# Reading a nanobody interface with HxlR

We began with a nanobody set against HxlR, a bacterial helix-turn-helix transcriptional activator.

Target sequence: MPTKMPKITPKITKEKREKFENLQCSMEATLAVIGGKYKINILYALCIRTMRYNEIAKFIPKATPKMLSTQLKELESDELITRTLYPVVPPKTEYSLTTLGKSLCPIIEALSHWGDAYFSYLGIENRCEREKNAGDK

Starting nanobody: QVQLVESGGGLVQAGGTLKLSCAASGSISISIKMAWYRQAPGKQRELVASIFASGTTYYADSVKGRFTISKDNAENTLYLRMNSLKPEDTAVYYCKAVFLDSGDRVAYWGQGTQVTVSS

This is the structural model for those sequences.
């Protein structure tokens, strides 16, 4: 892991402790944390930089606002992201990775790399990376 | 809009070393990923090495241990250091970068630089 796990005591509820104690193996723990419908995509976007809500939404155009908001709250509850409100006019809210969230970036980037290779293996165009024509500005 | 310009190619003897550079007109610190591809005559373009936003790197099996991809965000430049070059490495090498542009993920390509490895 390029980033170490935080040494601080996690904030864990009784319900979360019981959930993880009932898992069979470490892969299940990983999926419980990142396995939401859009959670991997949200984290991938934030590996690039801190983003506002609308910037994250553009990364995931198929997510409804309610689903995206729910996924963001769950990631915040799992201490993977931080939401920062700046008291300016109009109000500015940004999302960024915590140290724990950043530790997932190499893993998520490995998944993206494998997916790129899989598209190539299948002979299928990767439509989320639109190519510019020569000379486009 | 981002322009990518490769340099550092040339003719080199087998066993030699070259360092390719790819200068970007936009900030590479916000790129999703950057990569080097190569295309030999009559062959399809193939991935050589990639580097992601967090610094994670990947290499094709044919170059692993010999090539090193890196980037310098302050200089807006992607590098490929190629050691122990073989005639099979002869190809045009292309720089690719993926950015957010007007809300889309957009891939930009450089024009390519020729690398020729003689036996």
């Amino acid at each position: 892991m390029p980033t170490k796990m935080p040494k601080i005591t996690p904030k864990i509820t009784k319900e979360k402790r019981e959930k993880f104690e009932n898992l069979q193996c470490s892969m299940e723990a990983t999926l419980a944390v990142i396995g939401g419908k859009y959670k991997i995509n949200i984290l991938y976007a934030l590996c690039i930089r801190t983003m506002r809500y609308n910037e994250i939404a553009k990364f995931i155009p198929k997510a409804t606002p309610k689903m995206l908001s729910t996924q963001l709250k769950e990631l915040e509850s799992d201490e993977l992201i931080t939401r920062t409100l700046y008291p300016v006019v109009p109000p500015k809210t940004e999302y960024s990775l915590t140290t724990l969230g950043k530790s997932l970036c190499p893993i998520i980037e490995a998944l993206s790399h494998w997916g790129d290779a899989y598209f190539s293996y299948l002979g299928i165009e990767n439509r989320c990376e639109r190519e510019k024509n020569a000379g486009d500005k | 809009q981002v322009q990518l310009v490769e340099s550092g190619g040339g003719l080199v003897q087998a066993g030699g070393t070259l360092k390719l550079s790819c200068a970007a007109s936009g900030s590479i610190s916000i790129s999703i990923k950057m990569a080097w591809y190569r295309q030999a005559p009559g062959k399809q373009r193939e991935l050589v090495a990639s580097i992601f936003a967090s610094g994670t790197t990947y290499y094709a099996d044919s170059v692993k241990g010999r090539f090193t991809i890196s980037k310098d965000n302050a200089e807006n430049t992607l590098y490929l250091r190629m050691n122990s070059l073989k005639p099979e490495d002869t190809a045009v090498y292309y720089c690719k970068a993926v950015f957010l542009d007007s809300g889309d993920r957009v891939a930009y390509w450089g024009q390519g630089t020729q690398v020729t490895v003689s036996s």

All structures and binding outcomes here were computed, not measured. Numbering runs sequentially along each chain, without an antibody scheme.

The nanobody's CDR1 rested I32 against target Y44, I48 and F59, and paired K33 with target D116 and E129. CDR2 lay along the helix bearing E109 and H113, while CDR3 followed the target loop from C128 to K132. Each design was compared with the best so far, the parent sequence.

## D101S

Now, when it came to D101S, predicted binding stayed where it was. The CDR3 aspartate had formed a salt bridge with target K132, whereas serine only grazed target F59. Either that bridge mattered little, or new contacts nearby compensated. The parent sequence was kept.

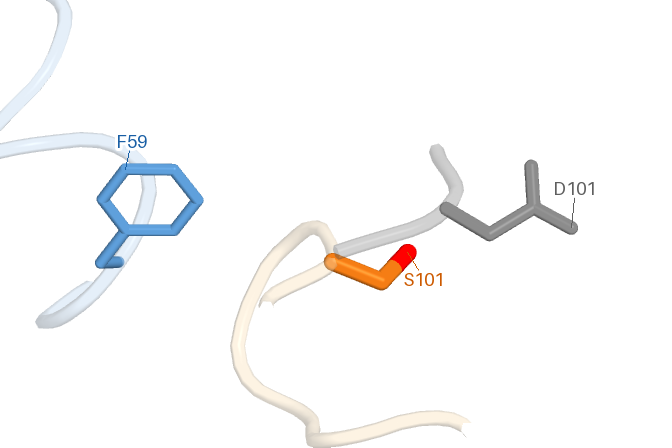
D101S near target F59, with the old binder overlaid on the new pose, the old side chain gray, the new orange and the target blue. Throughout, dashed lines are the polar contacts of just the one model drawn; the text counts only contacts that most of the models share.

## Y58F+D101E

The Y58F+D101E variant was compared with the parent sequence, and its predicted binding was better. In CDR2, phenylalanine gave up tyrosine's hydrogen bond to the backbone of target A110 but packed against E109, A110 and H113, suggesting that the ring sufficed. Binder E101 only brushed target K132. Neither substitution could be credited alone, and both were carried forward.

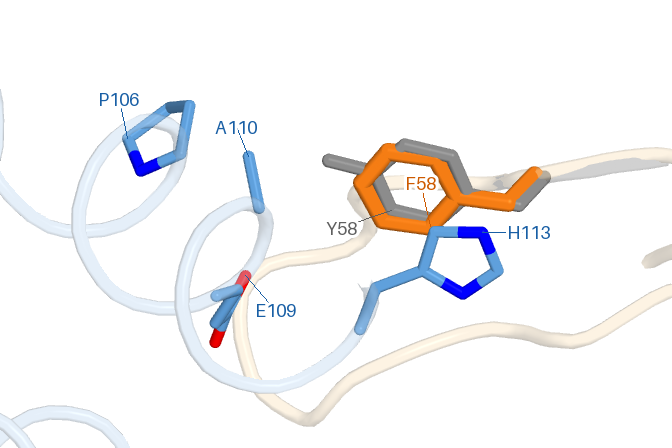
Y58F beside target P106, E109, A110 and H113.

## S102D+G103A+D104R

Next came S102D+G103A+D104R, and the modelled hold on the target tightened. These CDR3 positions had scarcely engaged target K58. Now D102 formed a salt bridge with it, and A103 packed against it and E55. R104 also leaned on K58, despite their like charges, abandoning aspartate's bridge to target R130. Binder E101 also paired with target K132. The broader contact plausibly outweighed the repulsion, and the trio entered the parent sequence together.

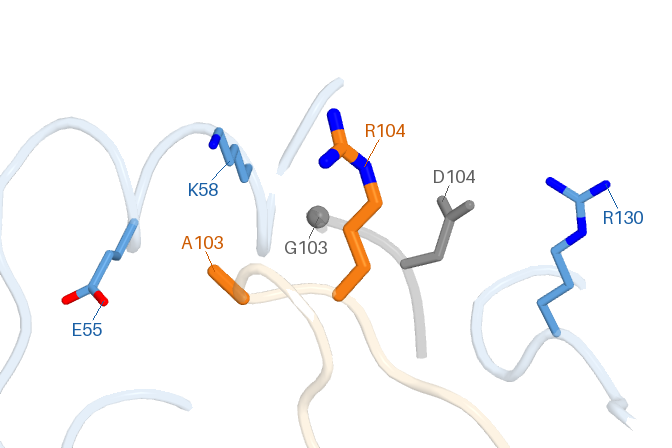
D104R and G103A with target E55, K58 and R130.

## I28T

With I28T, computed binding was essentially unchanged. Neither isoleucine nor the more polar threonine made lasting contact with the target from this CDR1 position. We left the substitution behind.

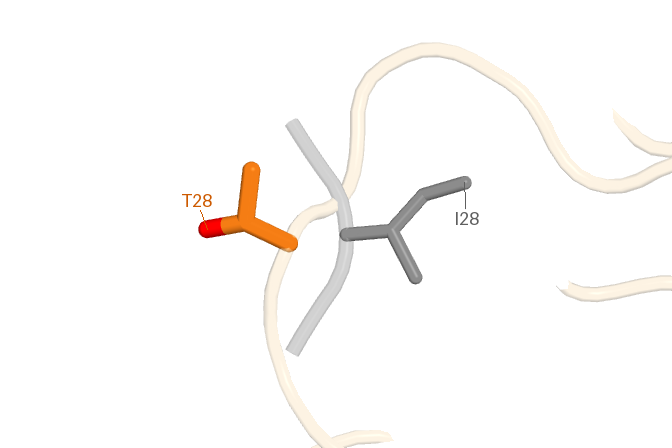
I28T, with no target residue close enough to draw.

## E101W+R104H

Set against the parent sequence, E101W+R104H was predicted to bind far worse. Tryptophan lost the salt bridge to target K132 and found no replacement. Histidine left target K58 to hydrogen-bond with R130, while binder D102 and A103 lost packing on K58 and E55. This stretch of CDR3 seemed to have loosened, though we could not divide the blame. The pair was dropped.

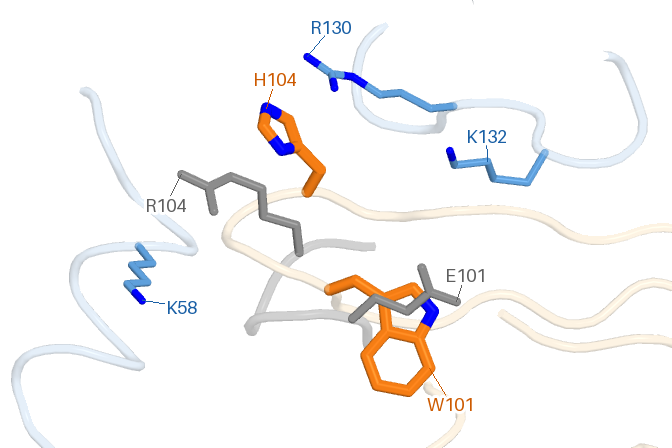
R104H and E101W with target K58, R130 and K132.

## I32F+S50I

The change was I32F+S50I, and the predicted hold was looser. In CDR1, phenylalanine kept isoleucine's contacts with target Y44 and I48 and added F59. Position 50 in CDR2 only skimmed target H113, before and after. However, binder F52, A53 and T56 each lost packing, so the added bulk may have displaced CDR2. Neither substitution was kept.

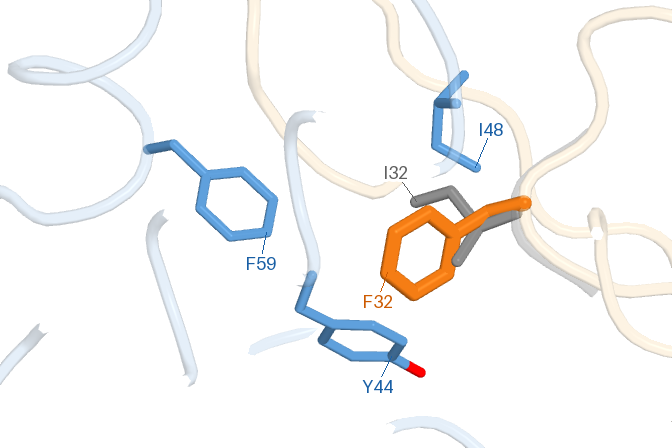
I32F among target Y44, I48 and F59.

## R105F

As for R105F, predicted binding got much worse. This CDR3 arginine had packed against target F59, C128 and E129 while hydrogen-bonding to the backbone of F59. Phenylalanine retained the packing and reached target Y44, but its ring could not donate that bond. Several CDR2 contacts also went, while others appeared elsewhere. Packing alone apparently could not replace arginine, which stayed.

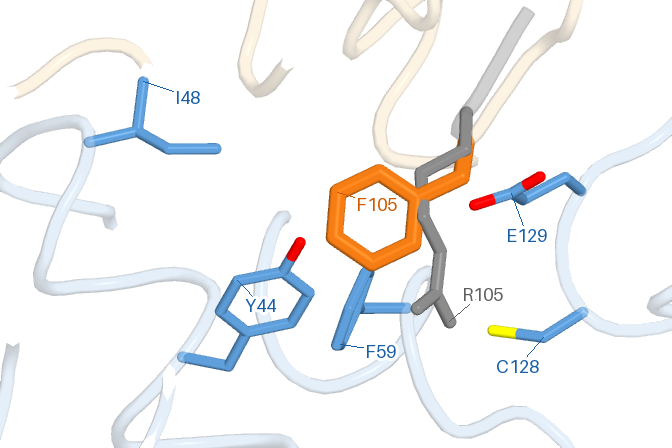
R105F among target Y44, I48, F59, C128 and E129.

## A53G+A107P

The A53G+A107P variant was judged equivalent in predicted binding. Glycine in CDR2 lost contact with target I48. Proline in CDR3, lacking a backbone NH, packed against target E129 and R130 where alanine had made backbone hydrogen bonds with R130 and K132. The pose shifted, and framework L47 met target H113 and D116, perhaps offsetting the losses. The parent sequence stood.

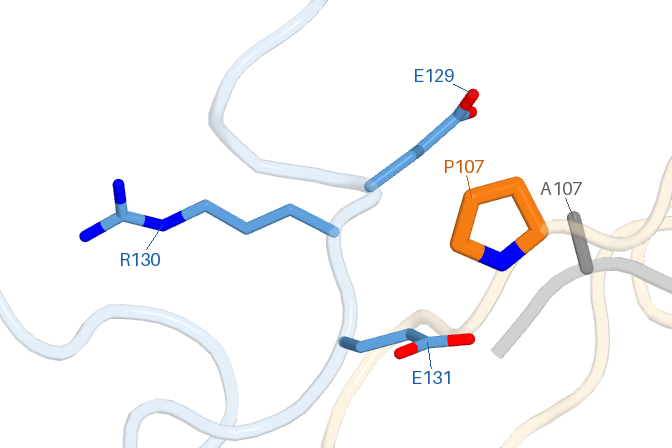
A107P beside target E129, R130 and E131.

## R105H

Then came R105H, and the modelled hold was far looser. Histidine kept the contacts with target C128, E129 and R130 but lost both the packing and the hydrogen bond at F59. Binder D102 and R104 also lost packing on target K58. Since both ring replacements missed that bond, arginine's long reach and hydrogen-bonding tip probably mattered. We retained it.

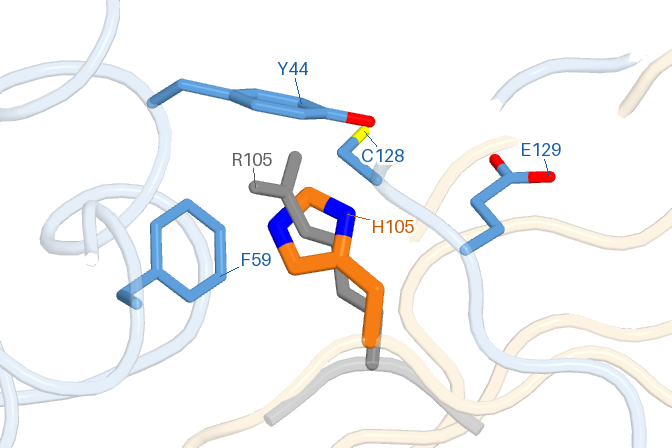
R105H with target Y44, F59, C128 and E129.

## F52Y+L100I

When it came to F52Y+L100I, predicted binding got worse. Tyrosine in CDR2 stayed against target E109 and H113 but lost S112. Isoleucine in CDR3 kept target F59 but lost I48, and binder D102's bridge to target K58 broke. Either the added hydroxyl or the altered branching could have disturbed the fit. Both were discarded.

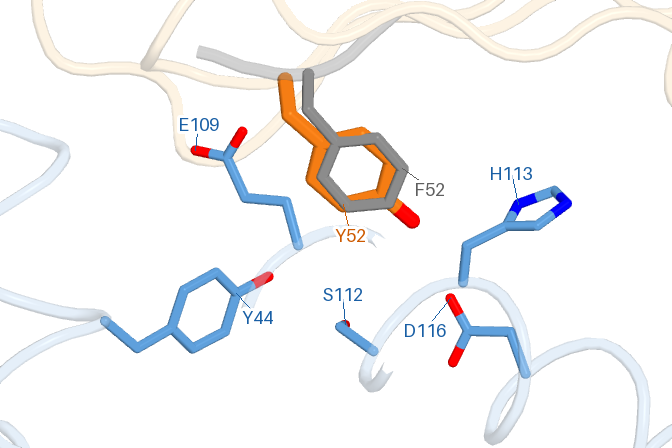
F52Y with target Y44, E109, S112, H113 and D116.

## S31L

Compared with the parent sequence, S31L was predicted to bind better. Neither side chain made steady target contact from this CDR1 position, so the effect looked indirect. Binder K33 gained a hydrogen bond to target S112, and framework L47 settled against H113 and D116, while some CDR2 contacts faded. Similar exchanges had appeared without benefit earlier, so they did not fully explain the gain. This design became the parent sequence.

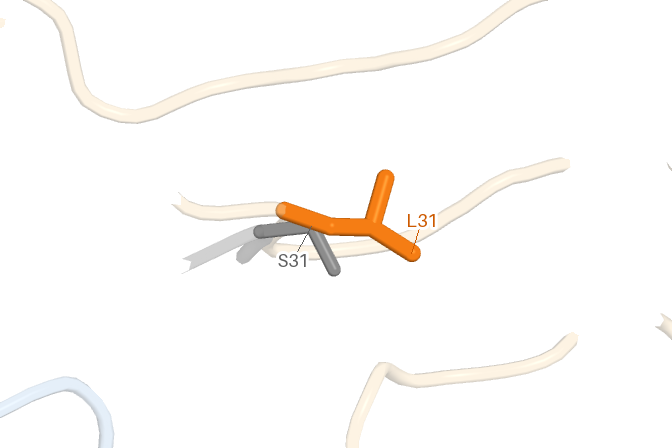
S31L, with no target residue within drawing range.

## F58H+L100K

With F58H+L100K, the expected hold was much weaker. Binder F58 had covered target E109, A110 and H113, and L100 had nestled among I48, R49, M51 and F59. The variant could not be placed confidently, leaving no new contacts to interpret. Making two hydrophobic contacts polar, with lysine near target R49, was a plausible cause. The pair was dropped.

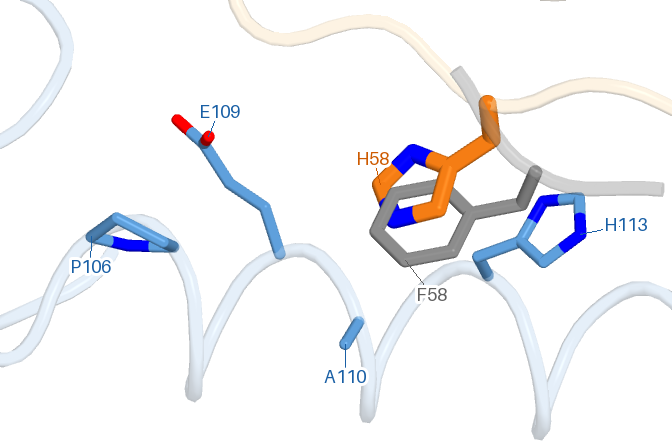
F58H with target P106, E109, A110 and H113.

## Y59L

Turning to Y59L, computed binding stayed about level. The CDR2 tyrosine had only grazed target H113, and leucine made no lasting contact, so little seemed to be at stake. The parent sequence remained.

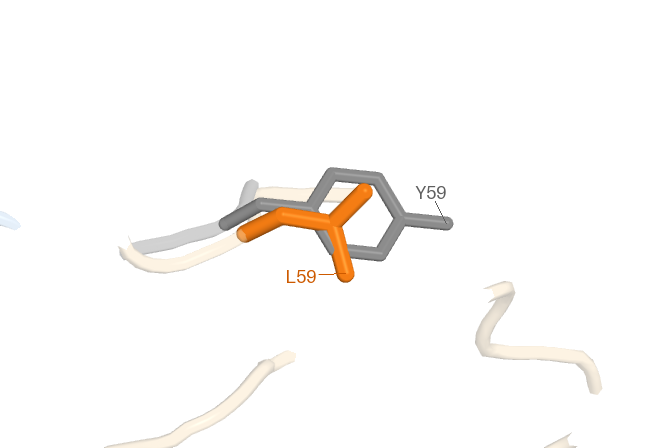
Y59L, with no target residue near enough to show.

## S54A+R105H

The S54A+R105H variant was judged far worse in predicted binding. Alanine in CDR2 replaced serine's side-chain hydrogen bond to target E109 with a backbone one. Histidine again lost target F59, and the pose shifted, taking binder I32 off target Y44. R105H alone had been very costly earlier, so it probably explained much of this. Neither was kept.

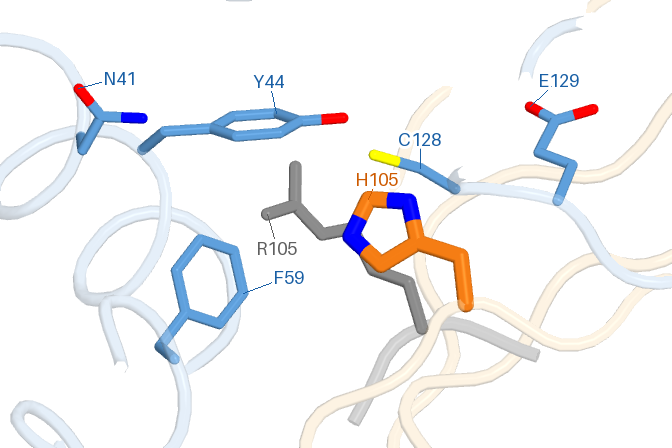
R105H with target N41, Y44, F59, C128 and E129.

## E101D+R104E

For E101D+R104E, the modelled hold was neither tighter nor looser. The shorter aspartate lost the bridge to target K132. Glutamate gave up packing on target K58 but replaced arginine's like-charge encounters with a salt bridge to R130. These effects may have cancelled, and the parent sequence was retained.

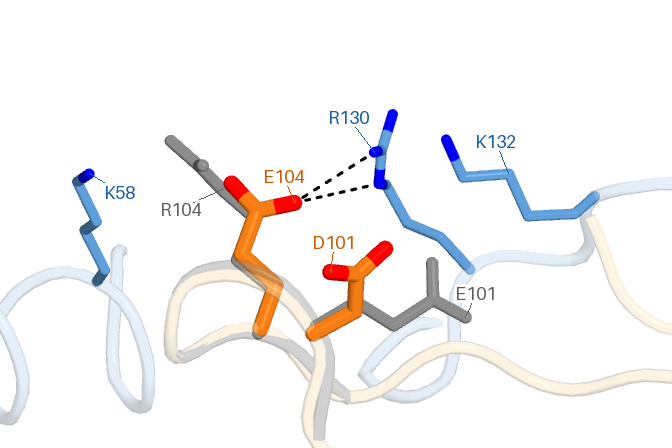
R104E and E101D with target K58, R130 and K132.

## F52I

Now, with F52I, predicted binding fell sharply. Phenylalanine had packed against target E109 and S112, whereas isoleucine met target C47, I48 and E109 in a shifted pose. Binder K33 lost its hydrogen bond to target S112 and its bridges to D116 and E129. The flat ring seemed to help seat the nanobody, and it stayed.

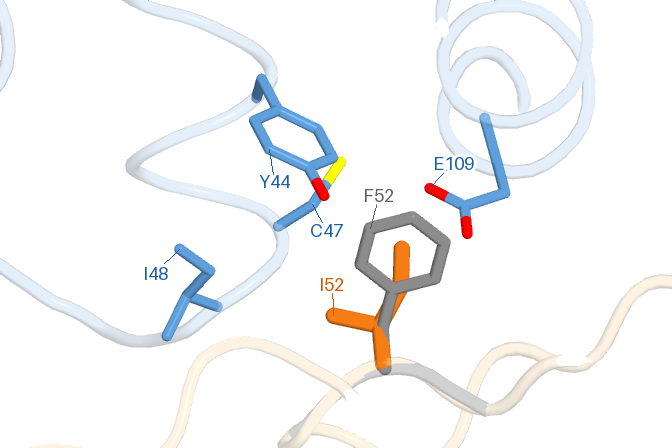
F52I with target Y44, C47, I48 and E109, the old binder overlaid on the new pose.

## What the target wants

The best design carried S31L+Y58F+D101E+S102D+G103A+D104R. Its interface was confidently modelled, and its predicted binding was far better than at the start.

Final nanobody: QVQLVESGGGLVQAGGTLKLSCAASGSISILIKMAWYRQAPGKQRELVASIFASGTTFYADSVKGRFTISKDNAENTLYLRMNSLKPEDTAVYYCKAVFLEDARRVAYWGQGTQVTVSS

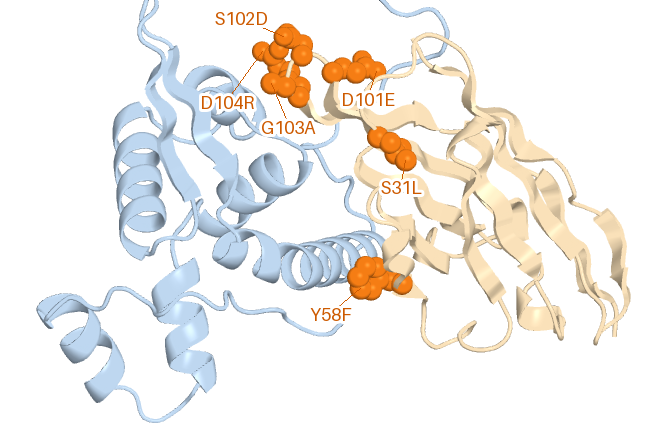
The final complex, target pale blue and binder pale orange, with side chains that differ from the start as orange spheres.

The predictions favored arginine at binder position 105, reaching the backbone of target F59, and phenylalanines at 52 and 58 along the E109 helix. They favored keeping aliphatic I32 and L100 against the largely hydrophobic patch around target I48. Binder K33 and K96 supplied positive charges for target D116 and E129, though neither was varied, and the backbone at 105 and 107 paired with the target loop.

Near target K58, the predictions favored acidic D102 and small A103, tested only together with R104. Leucine at 31 helped without direct contact. Positions 28 and 59 tolerated the substitutions tried, and 101 and 104 tolerated some changes of charge.

The predictions most clearly disfavored phenylalanine or histidine at 105 and isoleucine at 52. With the blame shared, they also warned against added bulk at 32 and 50, polar side chains at 58 and 100, and the pairs E101W+R104H and F52Y+L100I.